The surface covered by this nanobody ran from the end of a helix and its adjoining loop, across a stretch near the C-terminus, to a strand at the N-terminus. It belonged to a bacterial PIN domain-containing protein.

The target's sequence was: MTRYVVDAGVVLRLAAEGVVVGGDDELLAPTLVRSQTLSLLHEAVQRGDLTAGEGRERLTAVNAVLQRTRLLGDAVLRRTAWDLATRLGWASTYDAEYLALTRLQGDAFVTLDPELARRAADEVTTAPYEALG

The nanobody began as: QVQLQESGGGLVQAGGSLRLSCAASGSVSSFHNVGWYRQAPGKQRELVAHSLKSGKIFYADSVKGRFTISRDNAKNTVYLQMNSLKPEDTAVYYCNASQRRESPEMERYWGQGTQVTVSS

Backbone model:
């Protein structure tokens, strides 16, 4: 059993591709991921990357992925994210929540953002997107 | 506390092989994730290979098929078998290991590094 912490981009891609995560593996994310996926999807519609209808259908698929994802947002996670962002010199705590959750409860962090993956690798174990399929 | 010490680095001709070892000492229980990273002069440290607690193994594309990570949990030792070495594999190689012993948070440890130099 591998616990993968996934960010909003990965959730969106899993939803778009209809990927069902393998057998014993578990998806984790901070509760923040709900707001991030909603905003990113709506932004994609506004840019014209998706029609409004496609956006609505994708939102349903995203919600299905999130329903299979264990979402965490407790005080320990928040404090760990705060301390981590401070140590790394990051102004925002958003990415730090994913890394903190990986340190606290996960086995590996998965992101499609190559710069975030590079920065995360010093702090947590990372895995490629293909590990999820 | 945990200390990681790499060994097995050195100078080798292109096409050759080396086996790196990383021995852990101190307050070690059972490692969760283990890995090897490398840093060439003027470059950022990059992942070479890691092995998850589950037994899943991942390699950087540049070393896939040539390098093999393994571990001996009984000895708390991590290995990297490096075959078909190329000059671009020249770097300091760092061992990394993690565990969840007494804290809910994953503890990560780094070795001091061992130099690998591949001559043409």
């Amino acid at each position: 059993m591998t616990r993968y912490v996934v960010d909003a981009g990965v959730v969106l891609r899993l939803a778009a591709e209809g990927v069902v995560v393998g057998g014993d593996d578990e998806l984790l994310a901070p509760t923040l991921v709900r707001s991030q996926t909603l905003s990113l999807l709506h932004e994609a519609v506004q840019r014209g990357d998706l029609t409004a209808g496609e956006g609505r259908e994708r939102l349903t698929a995203v919600n299905a992925v999130l329903q299979r994802t264990r979402l965490l947002g407790d005080a320990v996670l928040r404090r760990t994210a705060w301390d981590l962002a401070t140590r790394l010199g990051w102004a925002s705590t958003y990415d730090a929540e994913y890394l903190a959750l990986t340190r606290l409860q996960g086995d590996a962090f998965v992101t499609l953002d190559p710069e975030l993956a590079r920065r995360a690798a010093d702090e947590v174990t990372t895995a490629p997107y293909e590990a999820l399929g | 506390q945990v200390q990681l010490q790499e060994s097995g680095g050195g100078l080798v001709q292109a096409g050759g092989s080396l086996r790196l070892s990383c021995a852990a000492s101190g307050s070690v229980s059972s490692f969760h994730n283990v890995g090897w990273y490398r840093q060439a002069p003027g470059k950022q440290r990059e992942l070479v290979a890691h092995s998850l607690k589950s037994g899943k193994i991942f390699y950087a594309d540049s070393v896939k098929g040539r390098f093999t990570i393994s571990r001996d949990n009984a000895k708390n030792t991590v290995y990297l078998q490096m075959n078909s070495l190329k000059p671009e594999d020249t770097a300091v190689y760092y061992c990394n290991a993690s565990q969840r012993r007494e804290s809910p948070e994953m503890e990560r440890y780094w070795g001091q590094g061992t130099q690998v130099t591949v001559s043409s």

Structures and binding outcomes here were computer predictions, not measurements, with designs judged by a model's interface score. Numbering ran sequentially along each chain, without an antibody scheme. Each mutant was built from, and compared with, the best design so far, the incumbent.

The first mutant changed F to I at position 58, in CDR2, and P to G at position 104, in CDR3. The phenylalanine had rested on the target's A127, P128 and A131, while the proline grazed R103 and L104. By the score, the pair was inferior. Isoleucine kept A127 and P128 but missed A131, so shorter reach may have contributed, although the two substitutions were not separated.

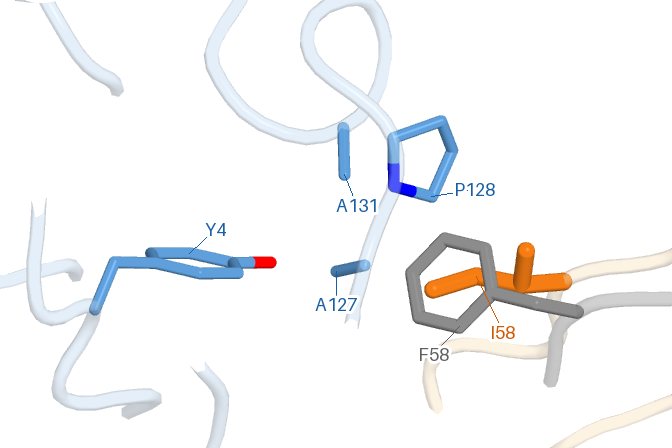
F to I at position 58, with the old side chain gray, the new one orange and target residues A127, P128 and A131 blue. Each close-up shows one of several predicted models, with close polar atoms joined by dashes; the text follows the consensus of the predictions, so the two can differ.

Next came S to A at position 54 and R to H at position 100. The serine had hydrogen-bonded to the target's T2, and the CDR3 arginine to the backbone of T102, R103, L104 and G106. This mutant scored as far inferior and could not be placed reliably. Arginine suits the exposed carbonyls at a helix end, which histidine probably could not span, though the missing hydroxyl may also have mattered.

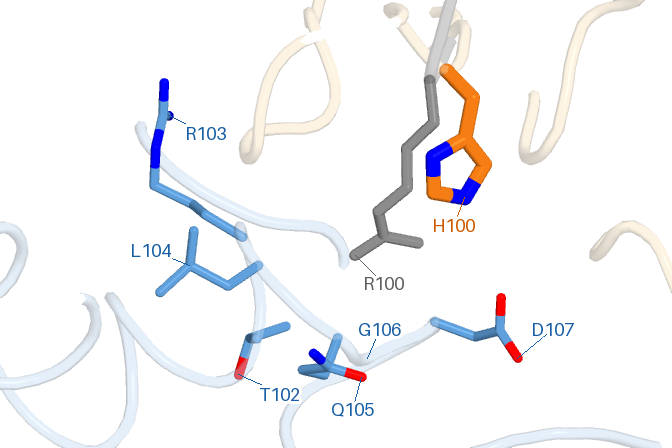
R to H at position 100, beside target residues T102 through D107.

Another mutant paired F to L at position 31, in CDR1, with R to Q at position 108, in CDR3. The phenylalanine had no stable contact; the arginine had hydrogen-bonded to the target's T125 and the backbone of A121 and E123. The result was superior by the score and became the incumbent. Leucine stayed uninvolved, and glutamine gave up those bonds while still lying against E123 and V124. Meanwhile, framework Y37 met the target's A121, and framework R45 formed a salt bridge with D122. Perhaps a smaller side chain let the framework settle, but neither substitution was tested alone.

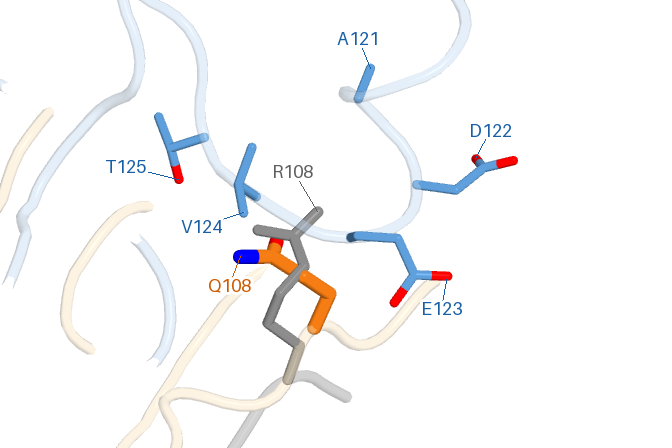
R to Q at position 108, beside target residues A121 through T125.

Onto that design went L to H at position 52, F to Y at position 58 and P to E at position 104. On the target, the leucine had brushed T2 and T125, the phenylalanine had covered P128 and A131, and the proline had grazed R103 and L104. The score judged this far inferior. No dependable binding arrangement emerged, leaving no contacts to explain which of the more polar replacements was responsible.

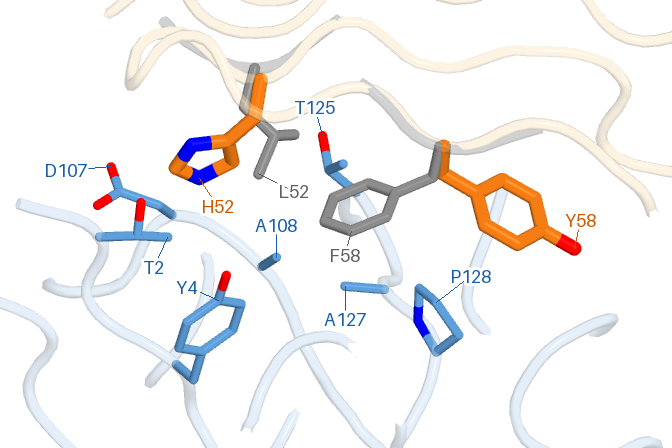
F to Y at position 58 and L to H at position 52, laid onto the earlier design's pose near target residues T2, T125 and P128.

Within CDR3, S to N at position 98 was combined with M to K at position 106. The serine had only skimmed the target's T125, and the methionine had shared a main-chain hydrogen bond with R103. The score was essentially unchanged, so the incumbent stayed. Asparagine bonded to T125 and lysine added bonds to the backbone of T102 and G106, but the binder's R100 lost its bond to R103. The two positive side chains may have competed for one helix end.

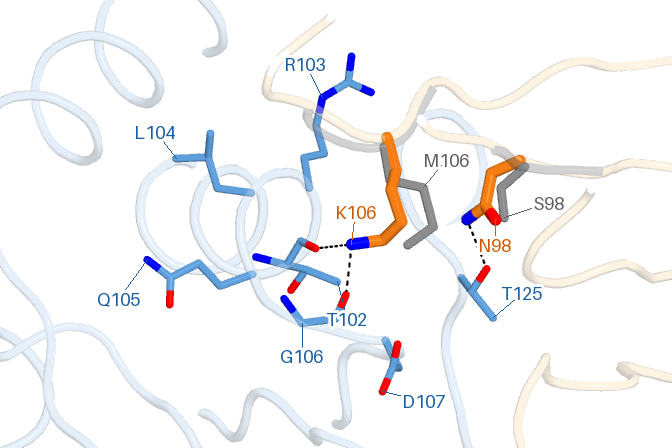
M to K at position 106 and S to N at position 98, with target residues T102, R103, G106 and T125.

Then came S to Y at position 54, K to Y at position 56 and E to Y at position 105. The serine had bonded to the target's T2, the lysine to Y4 and D25, and the glutamate had formed a salt bridge with R103. The mutant was far inferior by the score, with no trustworthy placement. Bulky neutral rings plausibly fitted poorly where a small hydroxyl and two charge pairs had been.

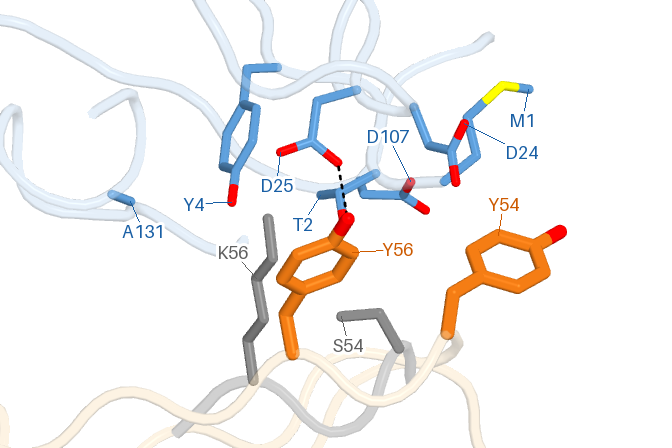
K to Y at position 56 and S to Y at position 54, near target residues T2, Y4 and D25.

The next mutant joined F to I at position 58 with M to K at position 106, altering residues that had touched the target's P128 and A131, and its R103 backbone, respectively. It scored as inferior. Lysine added backbone bonds to R103 and G106, but isoleucine held only P128, and the binder's H32 and R100 lost bonds to D107 and R103. Those losses apparently outweighed the gains.

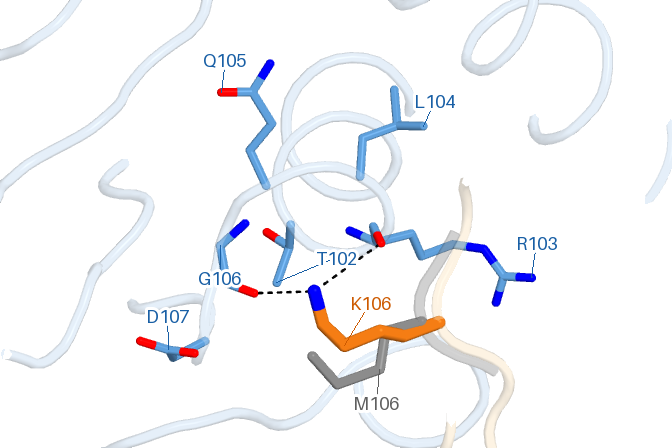
M to K at position 106, near target residues R103 and G106.

K to D at position 56, R to L at position 100 and P to E at position 104 followed. The lysine had engaged the target's Y4 and D25, while the arginine had bonded to the backbone of R103 and L104, residues the proline merely brushed. By the score this was far inferior, and the model found no convincing complex. Aspartate would be expected to repel D25, and leucine's side chain cannot donate hydrogen bonds; either could have hurt.

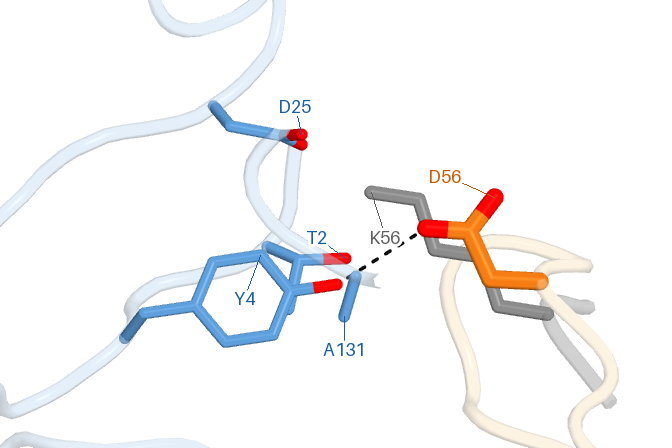
K to D at position 56, with target residues Y4 and D25.

N to Q at position 33, in CDR1, was tried with F to S at position 58. The asparagine had linked the target's D107 backbone and T125, and the ring had lain over P128 and A131. The outcome was a far inferior score. Glutamine retained T125 but not D107, and serine touched only P128. The mutant probably suffered from an overlong amide, a diminished hydrophobic patch, or both.

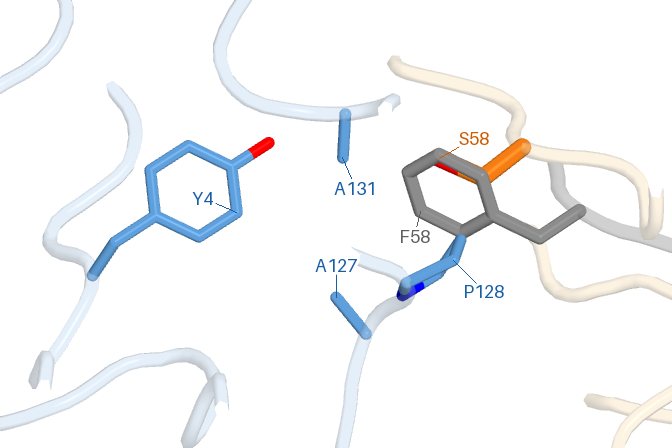
F to S at position 58, with target residues A127, P128 and A131.

Another pairing was P to G at position 104 with M to K at position 106. The proline had lightly touched the target's R103 and L104, and the methionine's backbone had bonded to R103. The mutant scored about level with the incumbent and was not kept. Glycine remained peripheral, while lysine gained bonds to the backbone of R103 and G106 as the binder's R100 released R103, suggesting an exchange with little net benefit.

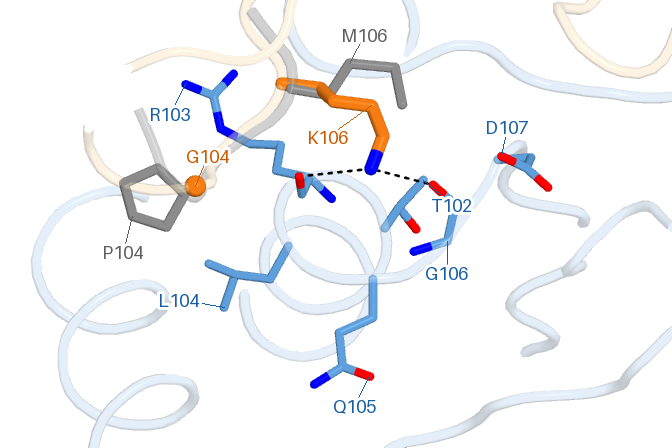
M to K at position 106 and P to G at position 104, beside target residues R103, L104 and G106.

Next were S to P at position 54 and E to P at position 105. The serine had bonded to the target's T2; the glutamate had leaned on R103 and L104 and paired with the former's charge. The score placed this mutant as far inferior. The binder's P54 made no lasting contact, P105 touched R103 without a salt bridge, and K56 lost the target's Y4. Proline removed polar groups and may also have distorted both loops.

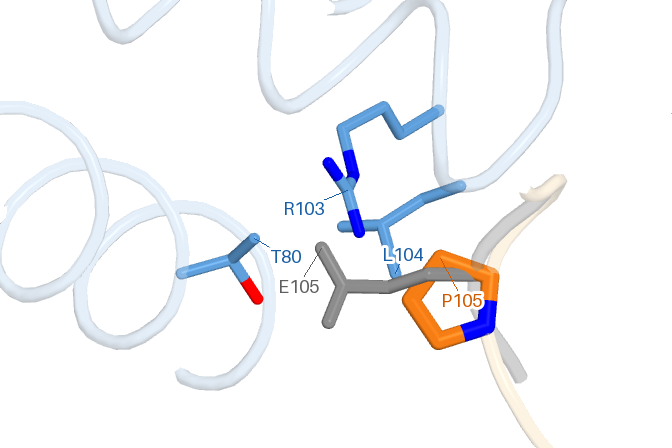
E to P at position 105, near target residues T80, R103 and L104.

A CDR3 mutant combined S to N at position 98, R to G at position 101 and P to G at position 104. The serine had skimmed the target's T125, the arginine had no regular partner, and the proline had grazed R103 and L104. Superior by the score, it took over as incumbent. Asparagine bonded to T125, the glycines added no contacts, and the binder's Q108 gained bonds to the backbone of A121 and V124. Added flexibility may have helped the loop settle. The substitutions at 98 and 104 had brought no gain in other company, which pointed to position 101 or the combination.

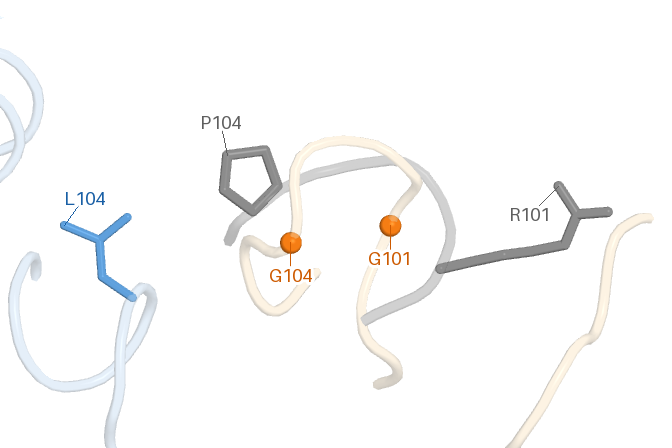
P to G at position 104 and R to G at position 101, with target residue L104.

The new incumbent received F to I at position 58, S to D at position 103 and M to K at position 106. The phenylalanine had covered the target's P128 and A131, the serine had no steady partner, and the methionine had held R103. The score hardly moved, and the incumbent remained. Aspartate found no partner, and lysine bonded to the backbone of T102, R103 and G106. That perhaps offset isoleucine's loss of A131 and the broken salt bridge between binder K56 and target D25.

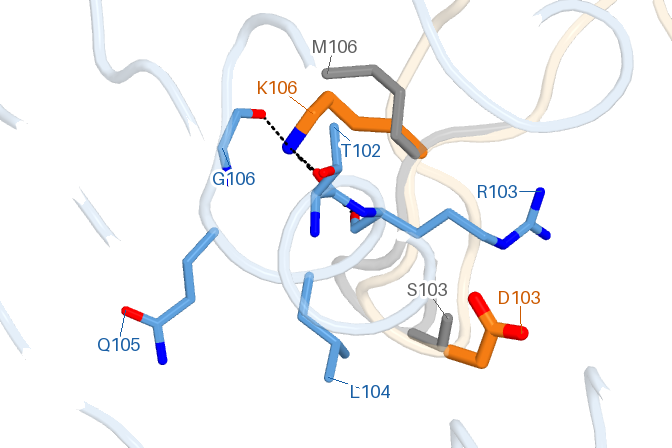
M to K at position 106 and S to D at position 103, beside target residues T102 through G106.

Then came K to S at position 53, M to K at position 106 and E to V at position 107. Of the old residues, only methionine had consistently touched the target, at R103. The score showed a near tie, and nothing was carried forward. Serine and valine just brushed the target's D107 and R103, respectively. Lysine bonded to the backbone of T102 and G106 while the binder's R100 lost R103 and G106, again suggesting competition.

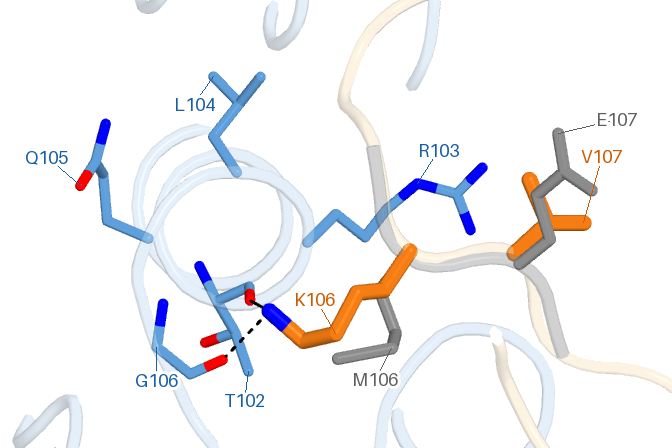
M to K at position 106 and E to V at position 107, beside target residues T102 through G106.

Another mutant carried N to L at position 33, K to R at position 56 and E to V at position 105. On the target, the asparagine had held D107 and T125, the lysine Y4 and D25, and the glutamate R103. It proved inferior by the score. Leucine lost steady contact, arginine turned to the backbone of E130 and A131, and valine touched R103 without pairing charges. A new salt bridge from binder K53 to target D107 seemingly could not repay those losses.

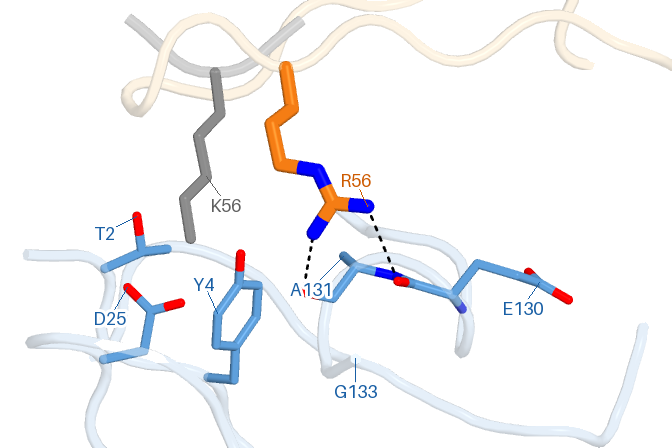
K to R at position 56, with target residues Y4, D25, E130 and A131.

F to I at position 58 and M to K at position 106 returned as a pair, replacing the ring on the target's P128 and A131 and the methionine on R103. This time the score was comparable, and the incumbent stood. Isoleucine lay on A127 and P128 and lysine bonded to the backbone of T102, R103 and G106, while binder K56 lost target D25. The pair's cost evidently depended on the surrounding design, though the contacts did not clearly show why.

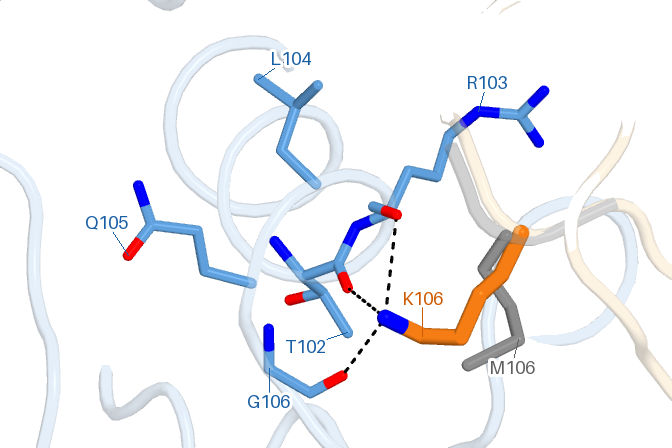
M to K at position 106, with target residues T102, R103 and G106.

The best design overall therefore carried F to L at position 31, S to N at position 98, R to G at position 101, P to G at position 104 and R to Q at position 108. It was far superior to the start by the score, with a confidently predicted interface.

Its sequence was: QVQLQESGGGLVQAGGSLRLSCAASGSVSSLHNVGWYRQAPGKQRELVAHSLKSGKIFYADSVKGRFTISRDNAKNTVYLQMNSLKPEDTAVYYCNANQRGESGEMEQYWGQGTQVTVSS

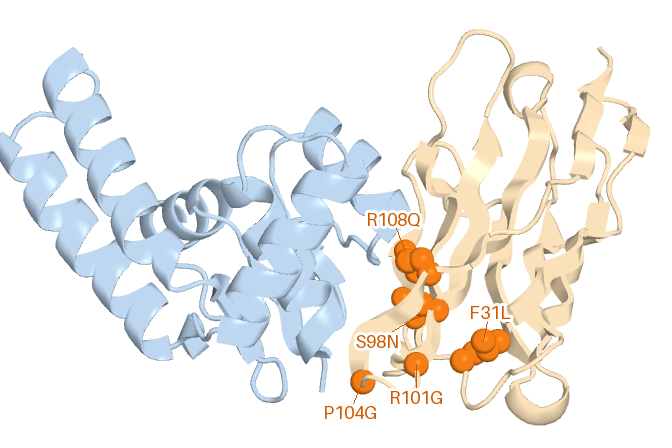
The whole final complex, with the target pale blue, the binder pale orange and side chains that differ from the start as orange spheres.

The predictions favored a binder that met this target's exposed backbone and charges with matching polar groups. At the helix end, that meant arginine at 100 for the backbone and glutamate at 105 for the target's R103. Around the target's T125, it meant short amides at 33 and 98 and histidine at 50. In CDR2, it meant serine at 54 for the target's T2, lysine at 56 for Y4 and D25, and phenylalanine at 58 over P128 and A131. Glutamine at 108, alongside framework contacts from Y37 and R45, and glycines at 101 and 104 were favored within their combinations.

The predictions went against mutants that replaced the polar anchors with hydrophobic residues, bulky rings, prolines or an opposite charge, or that made position 58 polar, although these substitutions always came in groups. Lysine at 106 repeatedly added hydrogen bonds, yet no mutant carrying it improved predicted binding.